# Nineteen designs against one methionine-rich surface

## The starting design

Our target is a VOC family protein from the bacterium Demequina, and the sequence here may be just one domain of it. Our binder is a minibinder of 69 residues. Nothing you hear today was tested at the bench: the structures and the effects on binding are all model predictions.

Target sequence: MASVATYLNFDGNCLEAFEFYKGIFGGEFLGEPMRMGDVPPSPGMPPLAPGEAERIMHVALETVAGHQIMGSDTMPSMGHVLRPGNTTYINLMVDTEEEARDLFTALSDGGEVEMPPTPMFWGDLYSAFTDRFQIQWMVIAPLEEELGHS

Starting design: DRFGVRVEVSEDGKKIIISMKEKELREALRQYYMLYFKSQGIKVRYRMEEDYEEVDYEDQKYYIIFEKQ

Predicted complex (target, then binder):
């Protein structure tokens, strides 16, 4: 069965980030987070650099509608350098304005808001922001019909 | 180990075989080993298999074979 997931990279704070996301989306990690130090020794490989054993090899969490996010930390001793960019957003399309406002408030805490929850002419409540871990999000819900006939 | 990840080296030393129970670990482990080989100047090819004749582990279904060039 084919599937799609979002794979996120961090510079040593992957577990902190995923604990943050778990607190917001609920549920449990899909399997136990695997650390670099959990990889079995390979003949001829040197020991990990100090502090690298604690870095996350893999963690996964289900977000909305069955979509998984996955994450890992870089390995500076191996020359891997993160380049945060501005061309990708994770778009959370939820059912209600209340859900959208709650997700915006929780995810954007400590981050940088591009647009707060705003009614848009196309009929959605829309927000966009970068979270405290440099991940870019949109949160969208249909605008609610508030009143009866008039 | 508790993640079901195992590492074997072929008898001639030219292949490293990584086996695992969970498909989701495959890309993370591939990236980890590719970064390692790159950092050491070791050129490899890799392939992914769901069965590998040279290694037979009970609950293992996913394999990455790195081959030295």
């Amino acid at each position: 069965m084919a599937s799609v997931a979002t794979y996120l990279n961090f510079d040593g704070n992957c577990l902190e980030a995923f604990e943050f996301y778990k607190g917001i989306f609920g549920g449990e990690f899909l399997g136990e987070p695997m650390r670099m130090g959990d990889v079995p020794p390979s003949p001829g490989m040197p020991p990990l650099a100090p502090g690298e054993a604690e870095r996350i090899m893999h963690v996964a969490l289900e977000t909305v509608a069955g979509h998984q996010i996955m994450g890992s930390d870089t390995m500076p001793s191996m020359g891997h350098v993160l380049r945060p960019g501005n061309t990708t957003y994770i778009n959370l399309m939820v059912d209600t304005e209340e859900e959208a406002r709650d997700l915006f408030t929780a995810l954007s805490d400590g981050g940088e808001v591009e647009m707060p929850p705003t009614p848009m002419f196309w009929g959605d409540l829309y927000s966009a922001f970068t979270d405290r871990f440099q991940i870019q999000w949109m949160v969208i819900a249909p605008l609610e019909e508030e009143l009866g006939h008039s | 180990d508790r993640f079901g990840v195992r590492v074997e080296v072929s008898e001639d030393g030219k292949k490293i075989i990584i086996s695992m129970k969970e498909k989701e670990l495959r890309e993370a482990l591939r990236q980890y080993y590719m970064l390692y080989f790159k950092s050491q100047g070791i050129k490899v090819r890799y392939r992914m298999e769901e069965d590998y004749e040279e290694v037979d582990y009970e609950d293992q279904k996913y394999y990455i074979i790195f081959e030295k060039q």

Let's see how the binder sits. Its opening loop and first strand lie along target loops running from Leu30 to Leu48. Arg2 forms salt bridges with the target's Glu32 and Asp38, Phe3 covers Pro33 and Met34, and Val5, Val7 and Val9 follow a stretch rich in proline. The first helix crosses a greasy patch, where Leu25, Ala28, Leu29, Tyr32, Leu35 and Tyr36 meet target residues that include Met34, Met45, Met57 and Met78. Keep those methionines in mind. Each design is compared with the working design, meaning the best so far.

## Val9Ala

Binder Val9 sits on the first strand, against the target's Pro43. This swap trims it to alanine. The Val9Ala variant shows unchanged predicted binding, so the working design stays as it is. Ala9 still touches Pro43, and probably little greasy surface is lost. Nearby, Tyr33 trades its hydrogen bond to Ser42 for one to the backbone of Pro40.

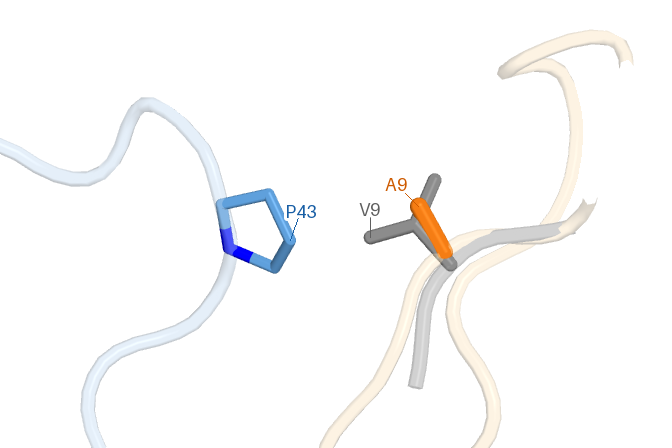
Val9Ala beside the target's Pro43, with the old side chain in gray, the new one in orange and the target in blue. Each close-up shows one of several predicted models, with close polar atoms joined by dashes; a bond that most other predictions lack is treated as absent in the text.

## Phe3Tyr + Glu24Pro + Leu35Ala

Three swaps arrive together. Phe3, in the opening loop, covers Glu32, Pro33, Met34 and Asp38 of the target. Glu24, on the helix, makes only slight contact with His58 and Met70, while Leu35 rests on Met78 and His80. It would seem that Phe3Tyr + Glu24Pro + Leu35Ala leaves predicted affinity for the target lower, and the trio is dropped. The model gives no trustworthy placement for the new side chains, so contacts can't explain the loss. Proline often disrupts a helix, which may contribute, but the three can't be separated.

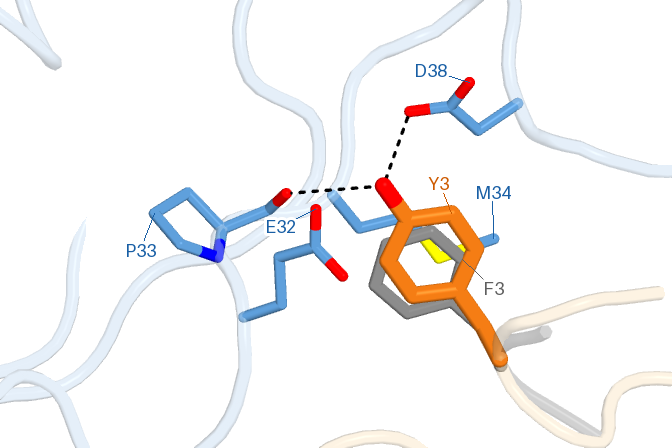
Phe3Tyr near the target's Glu32, Pro33, Met34 and Asp38.

## Phe3Arg

Here Phe3 changes alone, from an aromatic ring over Glu32, Pro33, Met34 and Asp38 to a long, positively charged chain. Phe3Arg, compared with the working design, is predicted to reduce affinity for the target, so Phe3 stays. The acids might seem to invite an arginine, but its placement is unreliable. One possible reason is that a charged chain is a poor replacement for grease beside Pro33 and Met34.

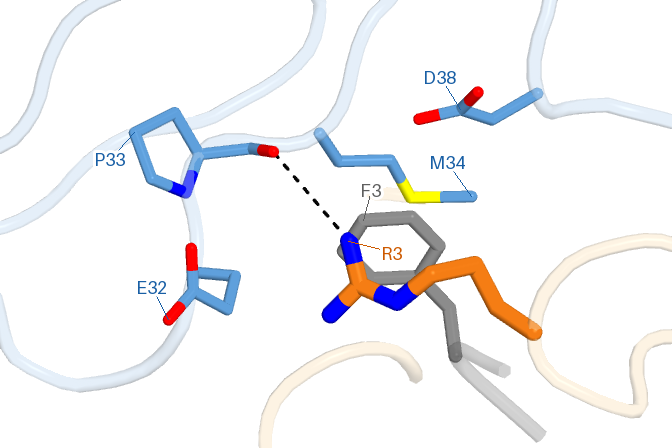
Phe3Arg near the target's Glu32, Pro33, Met34 and Asp38.

## Glu24Phe

Back to Glu24, at the edge of the interface, with its slight contact to the target's His58 and Met70. The swap puts a large aromatic ring there. Consequence of Glu24Phe: preserved binding, by prediction, and the working design is unchanged. Phe24 now lies against His58, yet that extra contact brings no predicted gain, perhaps because this edge matters little.

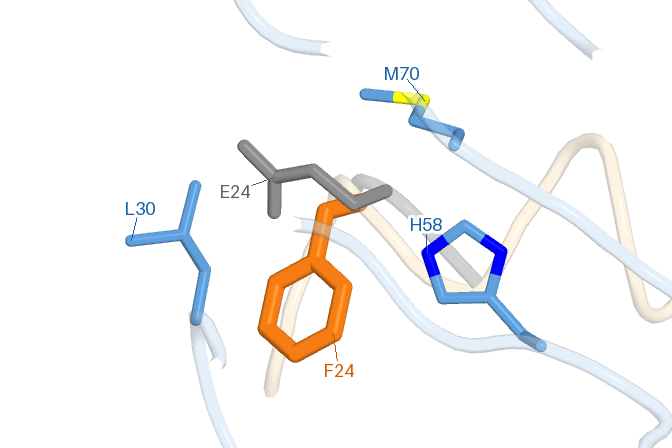
Glu24Phe near the target's Leu30, His58 and Met70.

## Ala28Tyr

Ala28 is a small residue on the helix face, close against the target's Met57 and His58. Tyrosine is far bulkier. When Ala28Tyr is introduced into the working design, predicted binding to the target declines, and alanine is kept. The model can't settle on a pose for Tyr28. The likely reason is size: a spot that suits alanine may have no room for a large ring.

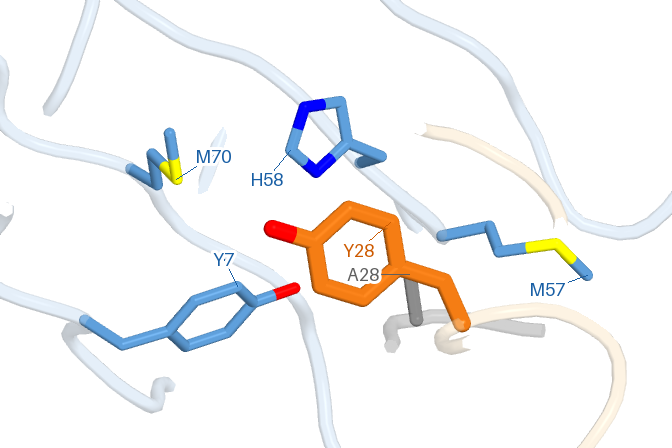
Ala28Tyr near the target's Tyr7, Met57, His58 and Met70.

## Glu24Ile + Leu25Tyr + Gln31Arg

Three helix swaps now. Glu24 has its slight contacts with His58 and Met70, Leu25 rests on Met34 and His58, and Gln31 has no steady contact with the target. The Glu24Ile + Leu25Tyr + Gln31Arg variant shows better predicted binding, and all three swaps carry forward into a new working design.

Tyr25 keeps Met34 and His58 and adds a hydrogen bond to the backbone of Glu32. Arg31 reaches the target's Tyr7, with both a hydrogen bond and packing. Ile24 only grazes Leu30, Gly31 and His58. New polar contacts made without giving up greasy ones could explain the gain, though we can't divide the credit.

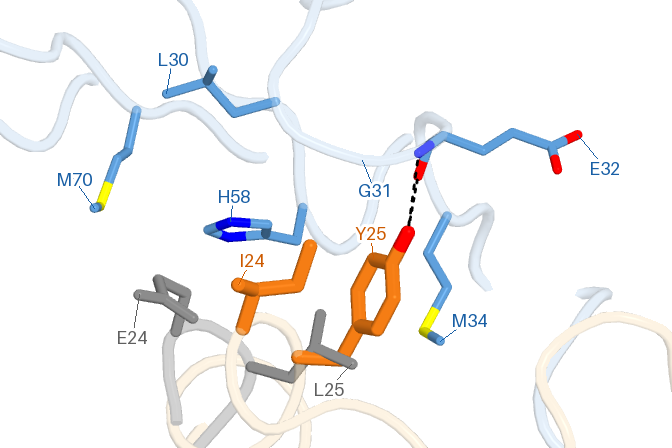
Leu25Tyr and Glu24Ile near the target's Leu30, Gly31, Glu32, Met34, His58 and Met70.

## Tyr32Phe

Tyr32 lies mid-helix among four target methionines: Met36, Met45, Met57 and Met78. Phenylalanine keeps the ring and removes the hydroxyl. It would seem that Tyr32Phe leaves predicted affinity for the target where it was, so the working design keeps Tyr32. Phe32 holds all four methionines and adds Val39. The ring probably does most of the work here, and the hydroxyl little.

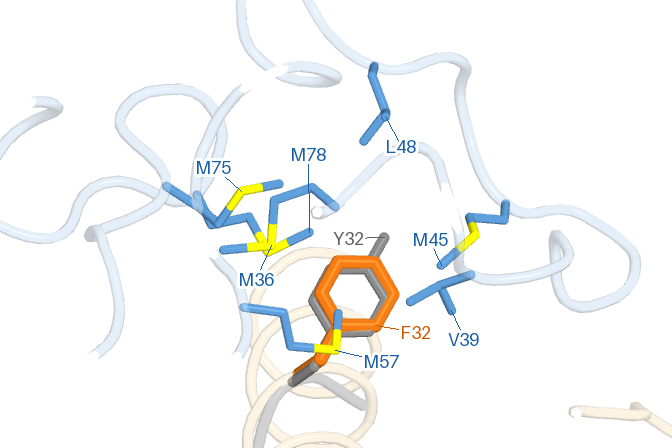
Tyr32Phe among target residues including Met36, Val39, Met45, Met57 and Met78.

## Val5Tyr + Arg6Lys + Ile24Asn

In the working design, Val5 leans on the target's Pro40, Arg6 touches Pro40 lightly, and Ile24 grazes Leu30, Gly31 and His58. All three change. Val5Tyr + Arg6Lys + Ile24Asn, compared with the working design, is predicted to reduce affinity for the target, and none is kept. Tyr5 actually gains Met34 while holding Pro40. Lys6 loses its light touch, and Asn24 keeps only a slight one to His58. These contacts don't plainly account for the drop, and we can't say which swap causes it.

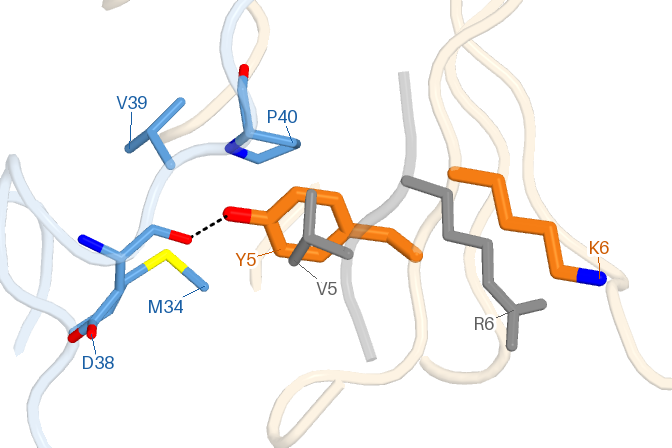
Val5Tyr and Arg6Lys near the target's Met34, Asp38, Val39 and Pro40.

## Arg2Pro + Glu58Asn + Ile64Val

Binder Arg2 holds a salt bridge to the target's Glu32. Binder Glu58 and Ile64 have no steady contact with the target. Consequence of Arg2Pro + Glu58Asn + Ile64Val: preserved binding, as modelled, and the working design stands. Pro2 gives up the salt bridge but still rests against Glu32. That hints the charge pair adds little, although the companion swaps could be masking a cost.

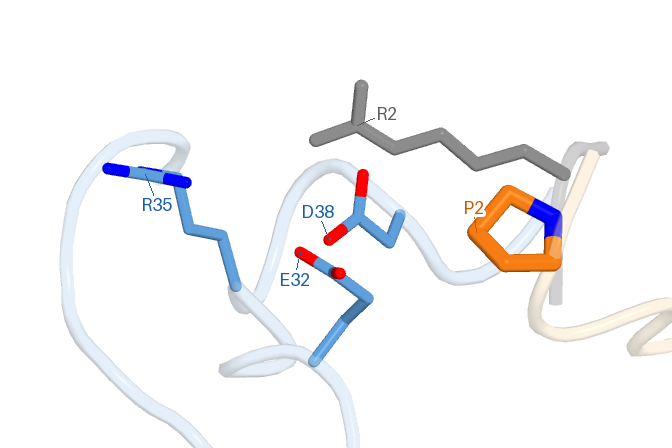
Arg2Pro near the target's Glu32, Arg35 and Asp38.

## Tyr32Arg

We return to Tyr32 and its four methionines, Met36, Met45, Met57 and Met78. This swap replaces the ring with a positive charge. When Tyr32Arg is introduced into the working design, predicted binding to the target declines, and Tyr32 stays. Arg32 keeps Met57 and picks up Met75, but loses Met36, Met45 and Met78. A charged chain is probably a poor match for such greasy surroundings, whereas phenylalanine kept them covered.

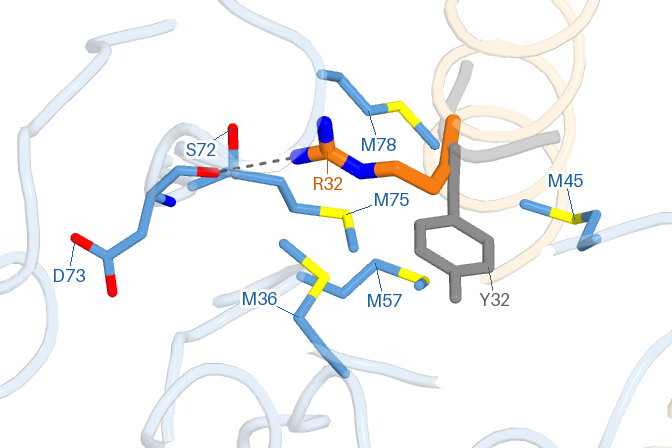
Tyr32Arg near target residues including Met36, Met45, Met57, Met75 and Met78.

## Val7Thr + Tyr25Trp + Ser39Gly

Val7 covers the target's Pro40 and Ser42. Tyr25 rests on Met34 and His58 and hydrogen-bonds to the backbone of Glu32. Ser39 sits against Met78. The Val7Thr + Tyr25Trp + Ser39Gly variant shows much poorer predicted binding, and the working design is unchanged.

Trp25 still covers Met34 and His58 but has lost the hydrogen bond. Thr7 gains one to the backbone of Pro41, and Gly39 has no steady contact. Leu29 also lets go of Met34 and Val39. The lost contacts fit the large drop, but no single swap can be blamed.

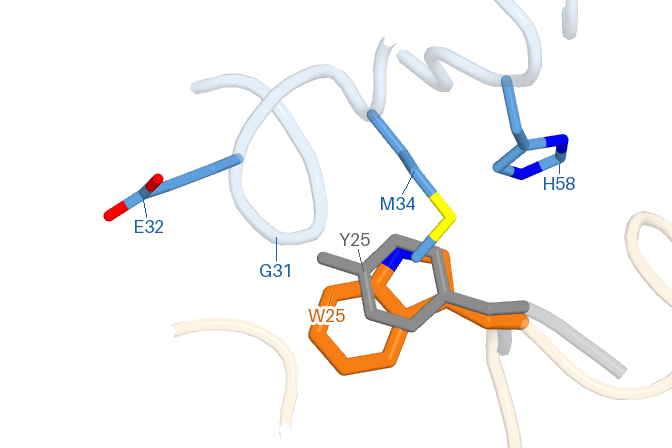
Tyr25Trp near the target's Gly31, Glu32, Met34 and His58.

## Phe3Leu

Phe3 again, over Glu32, Pro33, Met34 and Asp38. Leucine is greasy too, but smaller and without a ring. It would seem that Phe3Leu leaves predicted affinity for the target about where it was, so Phe3 remains. Leu3 keeps everything except Pro33, and neighboring Arg2 adds a salt bridge to Asp38. Set beside the poorer arginine, this suggests position 3 needs grease more than it needs an aromatic ring.

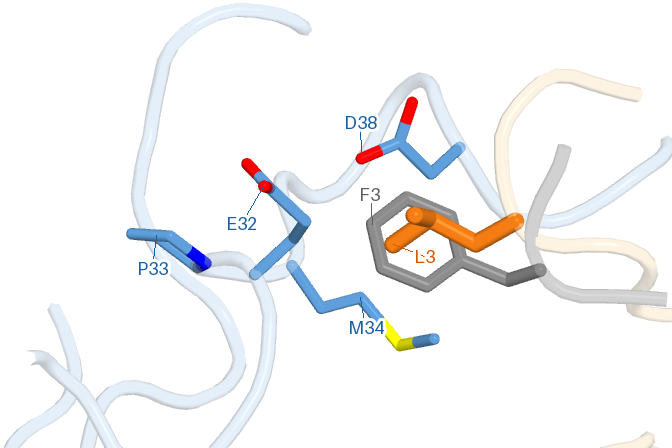
Phe3Leu near the target's Glu32, Pro33, Met34 and Asp38.

## Arg2Val + Leu29Glu + Tyr33Ser

Arg2 has its salt bridge to Glu32. Leu29 is nestled against the target's Met34, Val39 and Met57. Tyr33 covers Val39 and Met45 and hydrogen-bonds to the backbone of Pro40. Arg2Val + Leu29Glu + Tyr33Ser, compared with the working design, is predicted to reduce affinity for the target sharply, and the trio is dropped. No dependable pose emerges, so the new contacts are unknown. A negative charge replacing Leu29 among greasy residues is a plausible culprit, but this set doesn't isolate it.

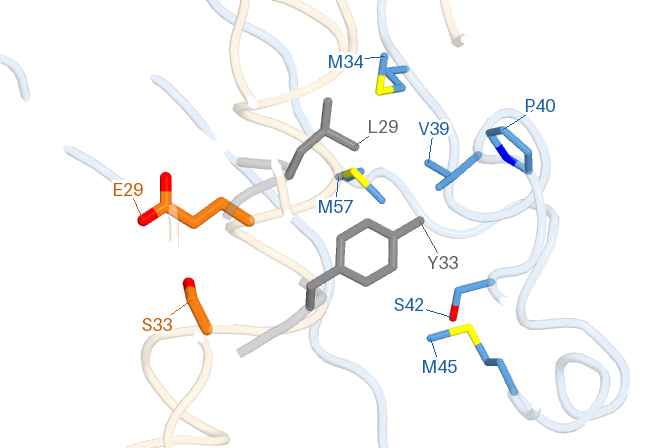
Leu29Glu and Tyr33Ser, laid onto the earlier design's pose, near target residues including Met34, Val39, Pro40 and Met57.

## Arg2His + Tyr25Gln + Ser39Leu

Arg2 pairs with Glu32, Tyr25 holds Met34, His58 and the backbone of Glu32, and Ser39 touches Met78. Consequence of Arg2His + Tyr25Gln + Ser39Leu: greatly weakened binding, by prediction, with nothing carried forward. His2 keeps a hydrogen bond to Glu32, and Leu39 keeps Met78. Gln25, however, is left with Met34 alone. Losing the tyrosine's ring and its hydrogen bond may be the main cost, though the swaps came together.

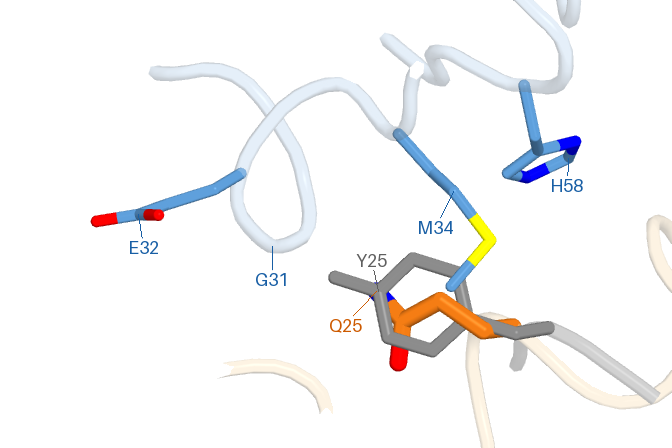
Tyr25Gln near the target's Gly31, Glu32, Met34 and His58.

## Val7Leu + Tyr25Asp + Leu35Glu

Val7 covers Pro40 and Ser42, Tyr25 has the contacts we've just described, and Leu35 rests on the target's Met75 and Met78. When Val7Leu + Tyr25Asp + Leu35Glu is introduced into the working design, predicted binding to the target holds steady, and the working design stays.

That's a puzzle. Asp25 keeps only Met34, and Glu35 merely grazes His80. Leu7, being larger, adds Pro43, which might offset some of the loss, but the contacts don't settle it.

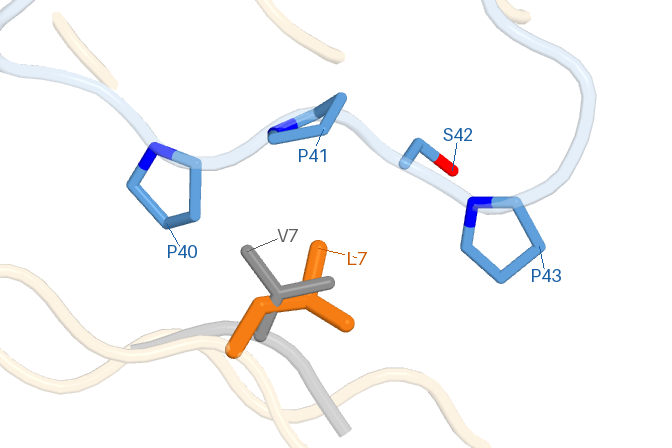
Val7Leu near the target's Pro40, Pro41, Ser42 and Pro43.

## Phe3Tyr + Tyr32Glu + Leu35Gln

Phe3 covers Glu32, Pro33, Met34 and Asp38, Tyr32 sits among its four methionines, and Leu35 rests on Met75 and Met78. All three become more polar. The Phe3Tyr + Tyr32Glu + Leu35Gln variant shows far poorer predicted binding, and the working design is kept. The model commits to no pose. Placing a charge at position 32 may well hurt, as arginine there did alone, but the shares remain unknown.

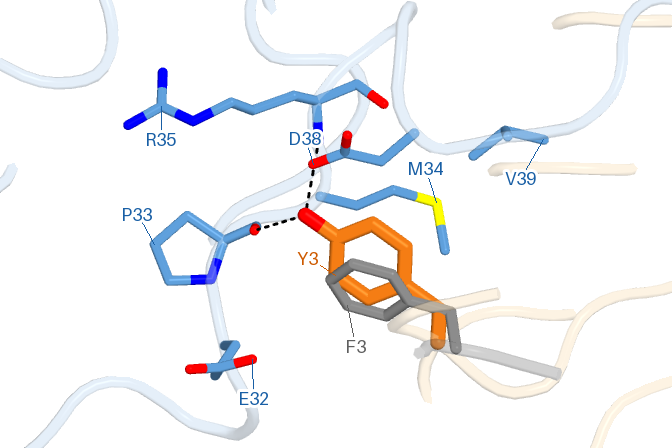
Phe3Tyr near target residues including Glu32, Pro33, Met34 and Asp38.

## Tyr36His

Tyr36, further along the helix, lies against the target's Met45, Pro46 and Met78. Histidine is a smaller, more polar ring. It would seem that Tyr36His leaves predicted affinity for the target higher, and it joins the working design. His36 keeps Met45 and exchanges Pro46 and Met78 for Met75. Around it, Ile16 gains Pro43 and Phe37 gains Ser42. Perhaps the smaller ring lets its neighbors settle closer.

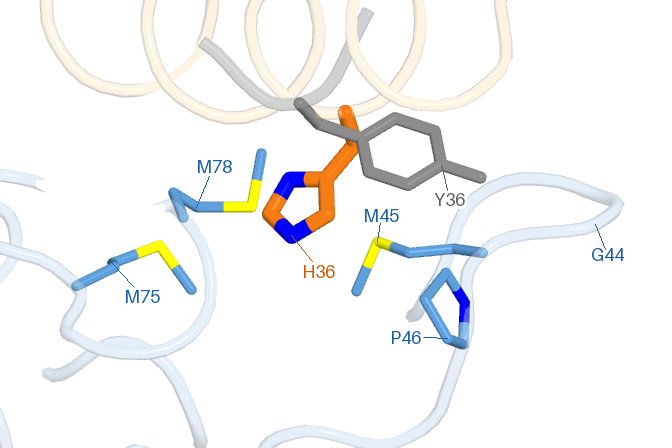
Tyr36His near target residues including Met45, Pro46, Met75 and Met78.

## Val5Leu

Val5, in the opening loop, now touches the target's Val39 and Pro40. Leucine is slightly longer and just as greasy. Val5Leu, compared with the working design, is predicted to enhance affinity for the target, and it is carried forward. Leu5 holds Pro40 and reaches Met34, while Tyr33 takes up contact with Val39. The extra greasy reach is a likely reason.

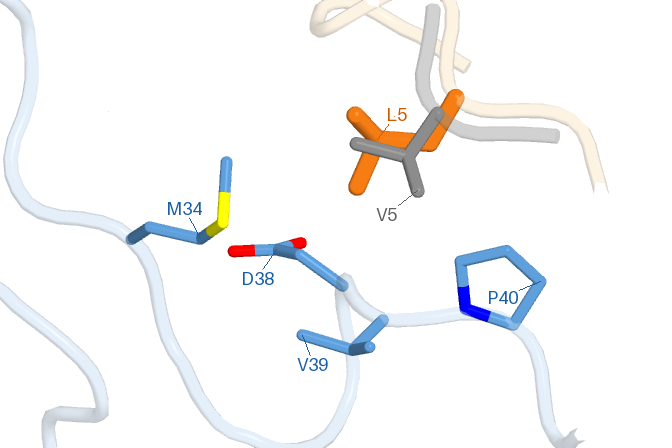
Val5Leu near the target's Met34, Asp38, Val39 and Pro40.

## Tyr25Ile

Tyr25 rests on Met34 and His58 and hydrogen-bonds to the backbone of Glu32. This time it changes alone. Consequence of Tyr25Ile: severely weakened binding, as predicted, so tyrosine stays. Ile25 keeps Met34 but loses both His58 and the hydrogen bond. Isoleucine is greasy but can't make that bond through its side chain, which probably explains much of the fall.

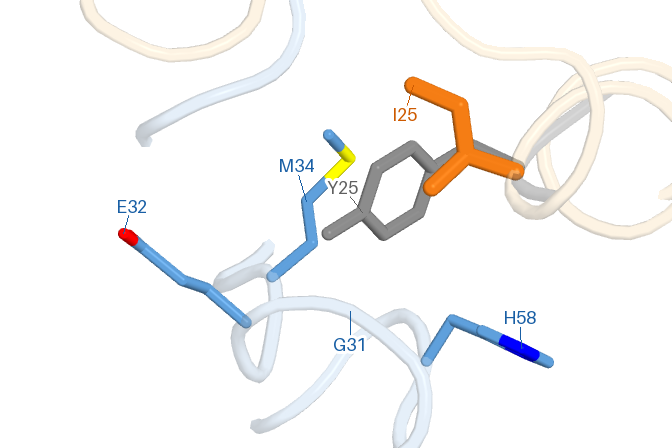
Tyr25Ile near the target's Gly31, Glu32, Met34 and His58.

## The best design

The overall best is the working design as it now stands, with Val5Leu, Glu24Ile, Leu25Tyr, Gln31Arg and Tyr36His. It is predicted to bind far better than the starting design.

Final design: DRFGLRVEVSEDGKKIIISMKEKIYREALRRYYMLHFKSQGIKVRYRMEEDYEEVDYEDQKYYIIFEKQ

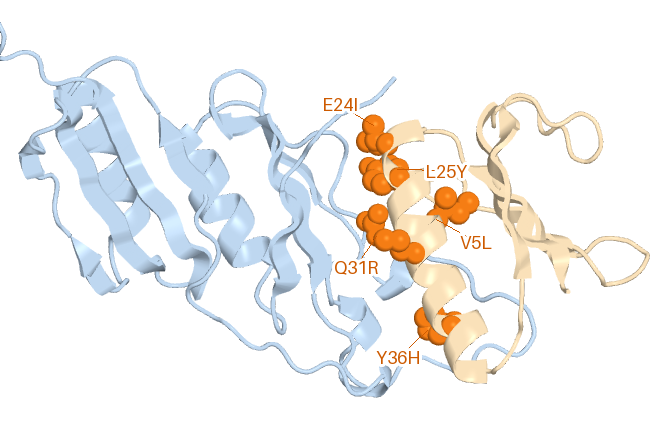
The whole final complex, with the target in pale blue, the binder in pale orange and the side chains that differ from the start as orange spheres.

## What this target wants from a binder

The predictions favor a greasy helix face over the target's methionines. Position 32 wants an aromatic ring: phenylalanine serves as well as tyrosine, while arginine costs binding. Position 28 favors something small, like alanine. Leu29 is well placed among Met34, Val39 and Met57, though its value was never isolated. At position 36, histidine is favored over tyrosine.

Position 25 favors tyrosine, which combines a ring with a hydrogen bond to the backbone of Glu32. Isoleucine alone is much worse, yet aspartate, in company, came out level, so keep some doubt. Arg31, with its reach to Tyr7, arrived in a winning group and is promising rather than proven.

In the opening loop, position 3 wants a greasy side chain, either phenylalanine or leucine, and not arginine. Position 5 favors leucine over valine. Position 9 tolerates trimming, and the salt bridge from Arg2 may be dispensable. Above all, avoid putting charge among the methionines or bulk where the helix sits close.